# Designing a minibinder against a Salinimicrobium glyoxalase-family protein

The target is a glyoxalase/bleomycin resistance protein/dioxygenase superfamily protein from Salinimicrobium catena.

Target sequence: MRRLFTLLVLLLIFNSANAQTGVPTCFNDLRFDKIFFAIDTHKESELVGWYQKVFGMKVLKKFESEDKKVTGIILQKNDLYIEILHNNGSGSEFSGKTGNGLKKVGLFVDHPVEDLQACLRRKDLQVGRIFHDREMGVKLLHLTDPEGNELEIISADTL

Starting binder sequence: MEILKIRKQPDDAQGYAVYAVDLKRDDAPDEPITIYAVLINDPDNPALVFVDADGEEVPLSDAQKEQLRFSLILVKSGLGEY

In silico complex, binder last:
């Protein structure tokens, strides 16, 4: 009886340990579709040329803010997009403290961002709020990783 | 269709956000045109519409509208509107 009970307890502990370590991630079947990241720079032409030369990326389009103080160039290669941003504004950079380099990463996903948010909350992870752009038909979940990197997770609002 | 540039505009008279879109059409690539994306944020009927300089709705295919919509999401993100 003691040996059978000990073996049964060890089997239960082993099964419980496997169940605990086997908990899936929030989206085991998640697929990232399109990926973009934004880069702040004062070397716009040089940076564009580098990505064109190294990876064969092409200029897809340009954009600008209303006051024309922020300009952007969007590069594309397949499902990868890069936003090269230049802020012509002066004097306000200290209060906003925006340095050159990687600004954010955007990830288009095939799952509702509400499901991701709910799952992350169940794991006691810090998670941002959801912004609903009703005119564009998307929802955006803001995440900040432990290094403070900003992520935008974007799903169609019809999901 | 090739989207060349997207330029954020002042809000219109109703307070709707407006983006000017410079583009080339496949049938007239040497004659770029500007159309306007208007973001109707009405509570009951949100919409994205595309008009010309006279305010007339521009005929666009579903694929062209999708291309414009995706481009506008990228631009809005890059301008910090999200």
């Amino acid at each position: 009886m003691r040996r059978l009970f000990t073996l049964l307890v060890l089997l239960l502990i082993f099964n419980s340990a496997n169940a605990q370590t086997g908990v899936p991630t929030c989206f085991n079947d998640l697929r990232f579709d399109k990926i973009f990241f934004a880069i702040d720079t004062h070397k716009e032409s040089e940076l564009v040329g580098w990505y064109q030369k190294v990876f064969g990326m092409k200029v897809l389009k340009k954009f600008e803010s209303e006051d024309k103080k922020v300009t952007g160039i969007i590069l594309q290669k397949n499902d990868l997009y890069i936003e090269i941003l230049h802020n012509n504004g002066s004097g306000s950079e200290f209060s906003g403290k925006t340095g050159n380099g990687l600004k954010k990463v955007g990830l288009f996903v095939d799952h509702p961002v509400e499901d991701l948010q709910a799952c992350l909350r169940r794991k006691d992870l810090q998670v941002g709020r959801i912004f609903h752009d009703r005119e564009m038909g998307v929802k955006l979940l803001h995440l900040t990783d432990p290094e403070g990197n900003e992520l935008e997770i974007i799903s169609a609002d019809t999901l | 269709m090739e989207i060349l540039k997207i330029r954020k505009q002042p809000d219109d008279a109703q307070g709707y956000a407006v983006y000017a879109v410079d583009l080339k059409r496949d049938d007239a690539p040497d004659e770029p045109i500007t159309i306007y994306a208007v973001l109707i944020n009405d509570p009951d009927n949100p919409a994205l519409v595309f008009v010309d300089a006279d305010g007339e709705e521009v005929p666009l295919s579903d694929a062209q509208k999708e291309q414009l919509r995706f481009s506008l999401i990228l631009v809005k993100s890059g301008l910090g509107e999200y």

Every structure and every effect on binding described here comes from computation, not experiment.

## The helix and the strands

The first design makes L74H in the binder's helix, where leucine rests against target F36, I74 and Y81. Computationally, it binds far less favorably than its parent, the starting binder, which is retained. The variant cannot be placed reliably on the target, but polar histidine probably suits this greasy patch poorly.

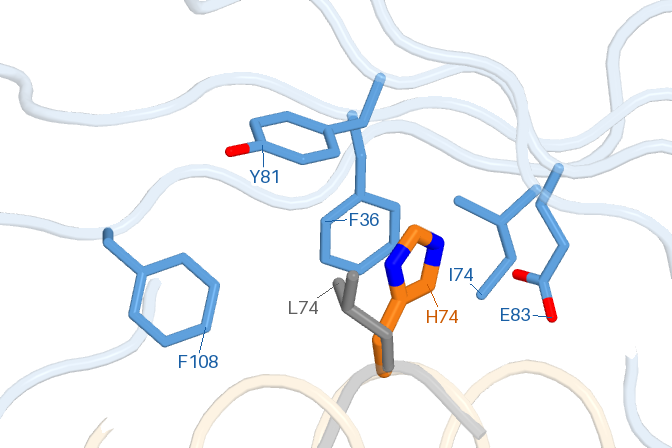
L74H beside target F36, I74, Y81, E83 and F108, with the old side chain gray, the new one orange and target residues blue. Only one of the repeated predictions is pictured each time, with dashes for its possible hydrogen bonds; a bond that most other predictions lack is treated as absent in the text.

Next comes K5Q+L79Q. On the binder's first strand, K5 touches target K62 and forms a salt bridge with E64, while the helix's L79 meets target F63, S65 and V70. In a word, the prediction is worse, and the parent stays. Q5 only grazes its neighbors. Q79 gains a hydrogen bond to the backbone of target E64 but loses V70, and binder P10 and S77 stop packing against target E66 and F36, respectively. Reduced packing may be the cost, though either substitution could be responsible.

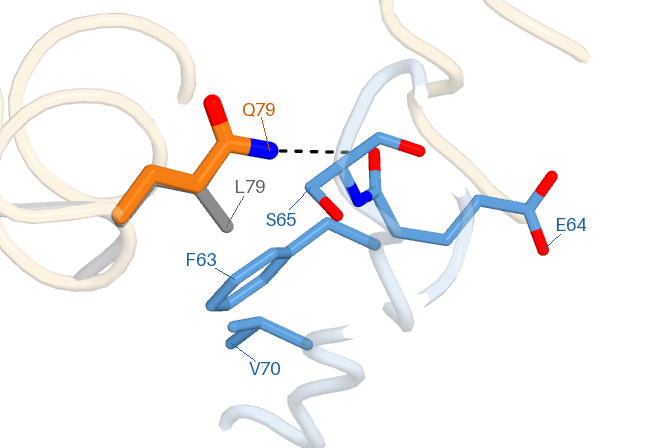
L79Q with target F63, E64, S65 and V70.

I3T+L39Y alters two strand residues: I3 lies against target K61, and L39 against target E135 and M136. Predicted affinity falls steeply, and the pair is dropped. No dependable complex emerges, so we cannot tell whether the smaller threonine or the bulkier tyrosine is to blame.

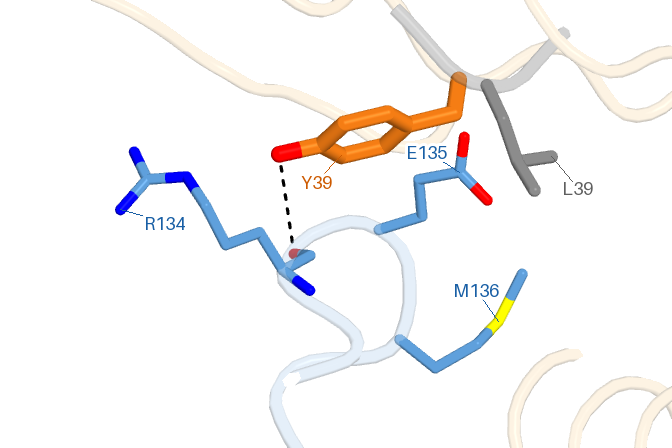
L39Y with target R134, E135 and M136.

K8R changes a lysine that shares a backbone hydrogen bond with target E64 and touches S65 and E66. The modelled binder binds more favorably than the parent and takes its place. R8 keeps the same contacts, so they do not explain the gain. Its broad, positively charged guanidinium group may better complement the nearby glutamates.

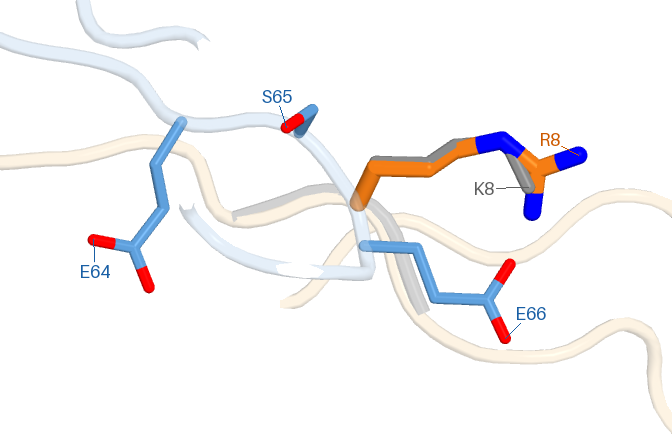
K8R with target E64, S65 and E66.

On this new parent, R7K+L72V replaces an arginine touching target E64 and a helix leucine touching target M136. The predicted verdict is much worse, and neither is kept. There is no trustworthy pose to inspect. Both substitutions look conservative, but valine has less reach than leucine and favors helices less, while lysine lacks arginine's flat head group.

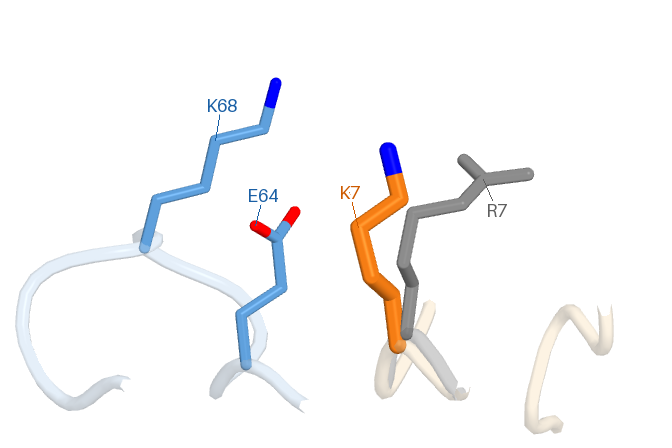
R7K with target E64 and K68, the variant laid onto the parent's pose.

## The helix tip and the paired strand

In I6L+S77Y, the original I6 pairs its backbone with target K62 and E64. Binder S77 sits against target F36 and hydrogen-bonds to K104 and E152. Computed affinity falls, so the parent stands.

L6 preserves the pairing and adds contact with target K61. Y77 reaches target D133, L140 and I154, but gives up F36 and serine's side-chain hydrogen bonds. Binder Y82 switches its hydrogen bond from target D133 to E152, while binder G78 and L48 lose target E83 and M136, respectively. The large ring seems to reorganize a polar network that serine fits well, although its effect is not isolated.

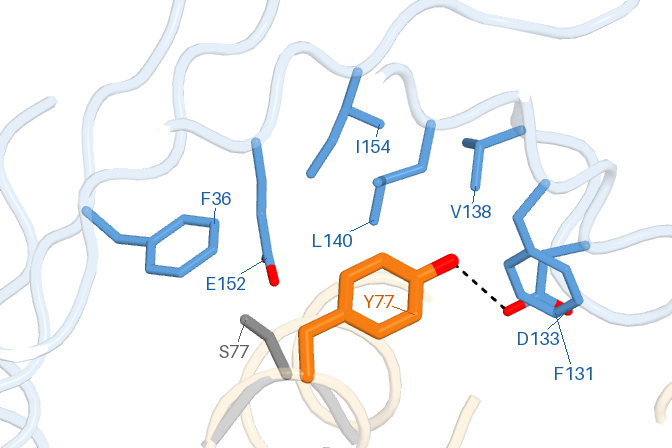
S77Y with target F36, D133, L140, E152 and I154 among its neighbors.

Q9N+G78R changes a loop glutamine that skims target E66 and a helix glycine whose backbone hydrogen-bonds to target E83. Computationally, this design binds far less favorably than the parent and is set aside. The binder shifts, neither new residue holds a stable contact, and its first strand loses contacts with target K61 and K62. A likely explanation is that arginine cannot fit where glycine lets the helix approach so closely.

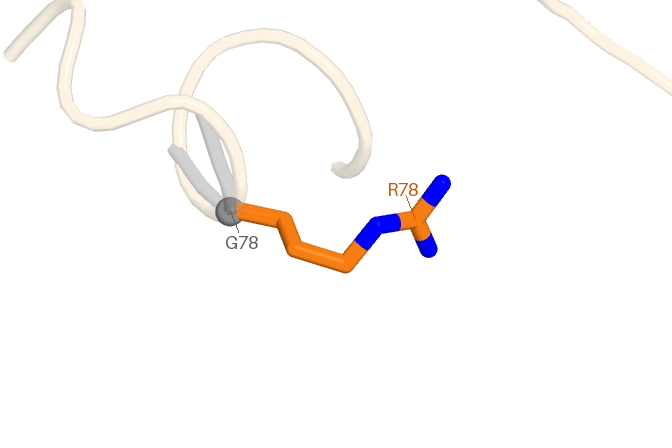
G78R, with the parent laid onto the variant's pose.

K5F+S61T replaces the lysine salt-bridged to target E64, along with a loop serine that has no lasting target contact. The prediction, in a word, is better, and both substitutions join K8R in the parent. F5 gives up the salt bridge but lies across target K62, F63 and E64, while T61 still makes no stable contact. Broader packing by the ring is the plausible source of the gain, though F5 is never tested alone. Even charged residues offer nonpolar stems for a ring to rest on.

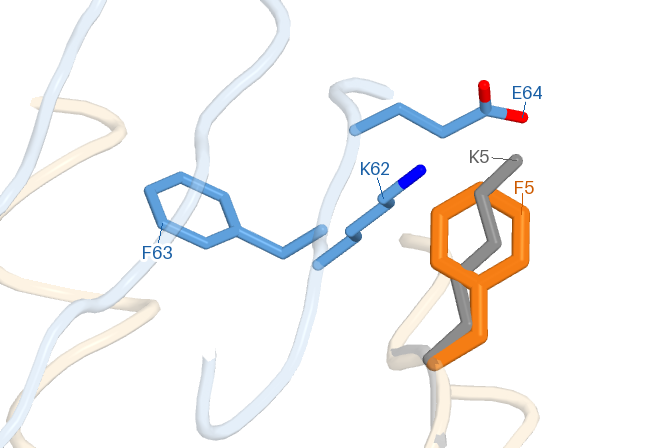
K5F with target K62, F63 and E64.

## Around the target's R134–M136 loop

Q9E+P43D alters two binder loops, where Q9 brushes target E66 and the backbone of P43 hydrogen-bonds to target R134. Predicted affinity falls, and the pair is discarded. The contacts at both positions are unchanged and offer no explanation. Added negative charge may be unwelcome near target E66 and E135.

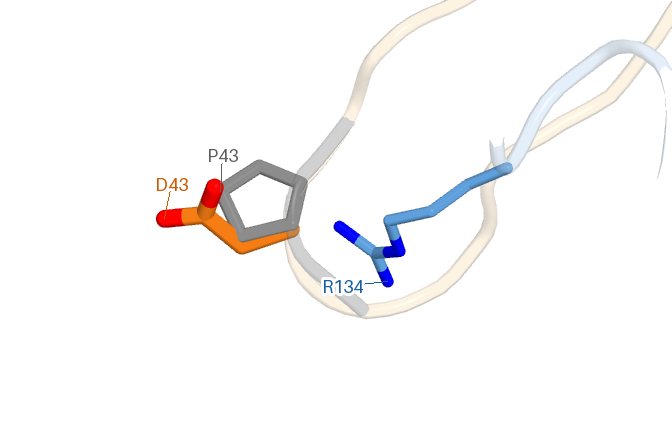
P43D with target R134.

In A47S+I73M, the alanine only just reaches target E135, whereas the helix isoleucine nestles among target F108, M136 and V138. The variant is computed to bind far less favorably, leaving the parent in place. Both new residues keep the same partners, so the reason is uncertain. Flexible methionine may fill this hydrophobic site less snugly than branched isoleucine.

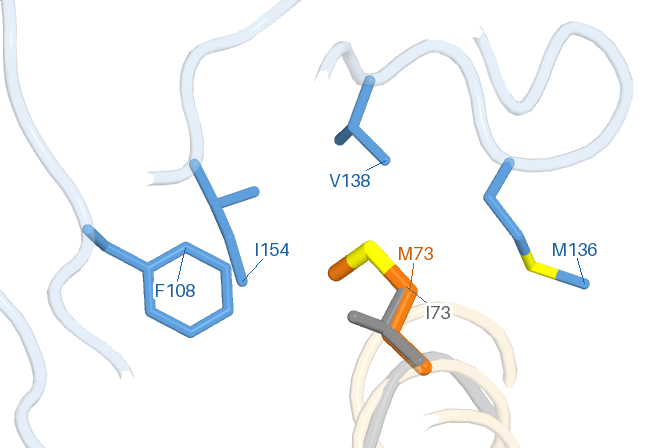
I73M with target F108, M136, V138 and I154.

I40A+P43W replaces an isoleucine in faint contact with target E135 and the proline bonded to target R134. The predicted result is worse, and neither is carried forward. A40 still grazes E135 and W43 keeps the backbone bond, leaving the loss unexplained by contacts. Both designs that replace P43 fare poorly, so proline's rigidity may help shape the loop, although trimming I40 could also loosen the binder's own fold.

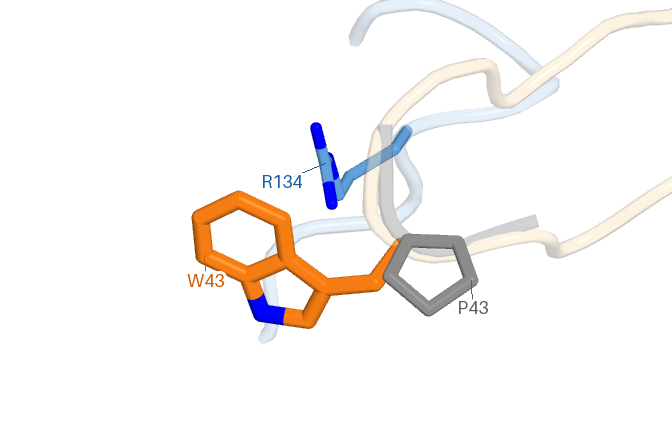
P43W with target R134.

## The first strand, the helix face and the C-terminus

I3Y exchanges the isoleucine resting on target K61 for an aromatic residue. Modelled affinity falls, so I3 stays. Tyrosine touches the same lysine and finds no further partner. The contacts do not account for the drop, but a compact aliphatic side chain may fit here more easily.

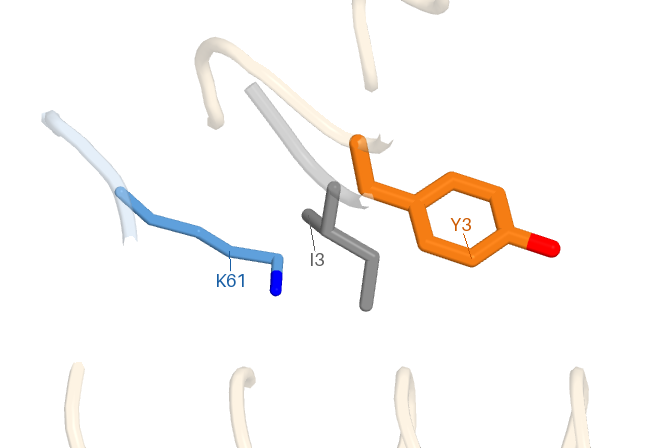
I3Y with target K61.

F70K+Y82F changes two binder aromatics. F70 lies against target K34, Y81 and F108. The terminal Y82 contacts target F131, D133 and L140, hydrogen-bonding to D133 and, through its backbone, to H142. Computationally, the design binds much less favorably than the parent and is dropped.

K70 retains only a glancing contact with target K34, a like charge. F82 keeps its packing and adds target V138, but loses the hydrogen bonds. Lost aromatic packing at one site and lost polar anchoring at the other could each contribute.

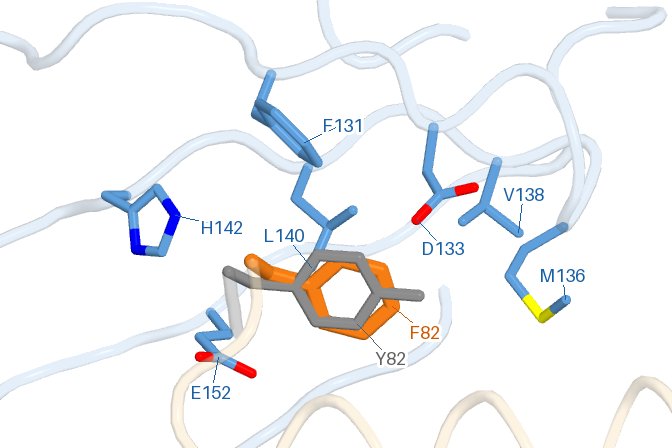
Y82F amid target residues including F131, D133, V138, L140 and H142.

I3D+S77N revisits the isoleucine beside target K61 and the serine bonded to target K104 and E152. In short, the prediction is far worse, and the parent is retained. D3 forms a salt bridge with K61. N77 keeps the side-chain hydrogen bonds and contact with target F36, but loses the backbone bond to K104. An exposed salt bridge may not repay lost hydrophobic packing, and asparagine, like tyrosine, may be too large for position 77.

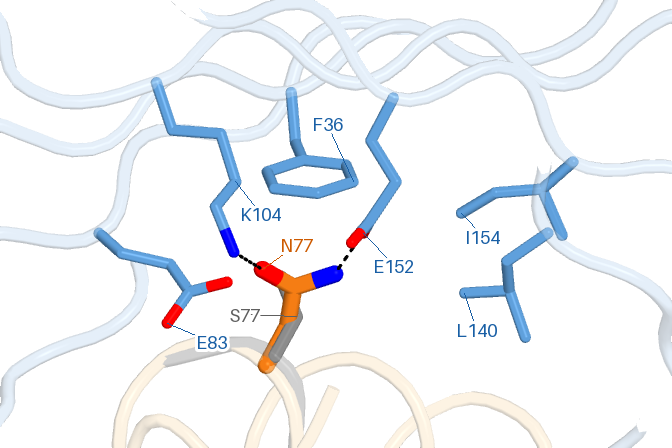
S77N with target F36, E83, K104, L140, E152 and I154.

I6L+L79F changes the isoleucine paired with target K62 and E64, and the leucine that now touches target F63, E64, S65 and V70. Expected affinity falls relative to the parent, and the pair is not adopted. L6 again adds target K61, and F79 keeps leucine's partners, so the contacts give no clear cause. Leucine favors strands less than isoleucine does, which could matter in both I6L designs, or the ring may fit position 79 awkwardly.

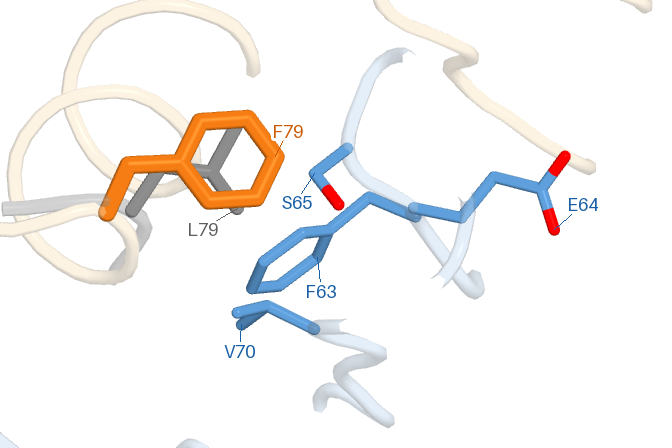
L79F with target F63, E64, S65 and V70.

## The whole interface

The best design overall carries K5F+K8R+S61T. It is predicted to bind far better than the starting binder, and its interface is modelled with confidence.

Final binder sequence: MEILFIRRQPDDAQGYAVYAVDLKRDDAPDEPITIYAVLINDPDNPALVFVDADGEEVPLTDAQKEQLRFSLILVKSGLGEY

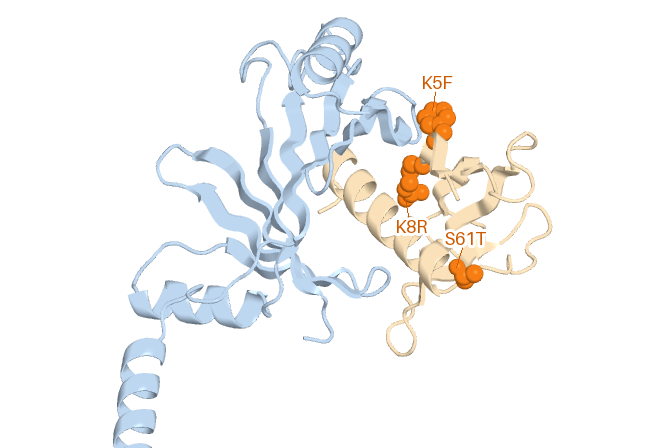
The final complex, with the target pale blue, the binder pale orange and side chains that differ from the start as orange spheres.

The predictions favor a binder whose first strand pairs with target K62 and E64 through the backbones of residues 4, 6 and 8. Along that strand, they prefer isoleucine at 3, arginine at 8 and, probably, phenylalanine at 5.

On the binder's helix, they favor keeping hydrophobic F70, I73 and L74 against the target surface formed by F36, Y81 and F108, with leucine at 79 beside target F63. Binder L39 and L72 cover target M136. Small S77 and G78 appear to suit the polar site around target E83, K104 and E152, while binder Y82 supplies both a ring for packing and a hydroxyl for target D133.

The predictions argue against polar residues on the hydrophobic helix face, extra bulk at 77 or 78, and replacing P43. Apart from L74H, these warnings rest on paired substitutions, so they are less certain for any single position.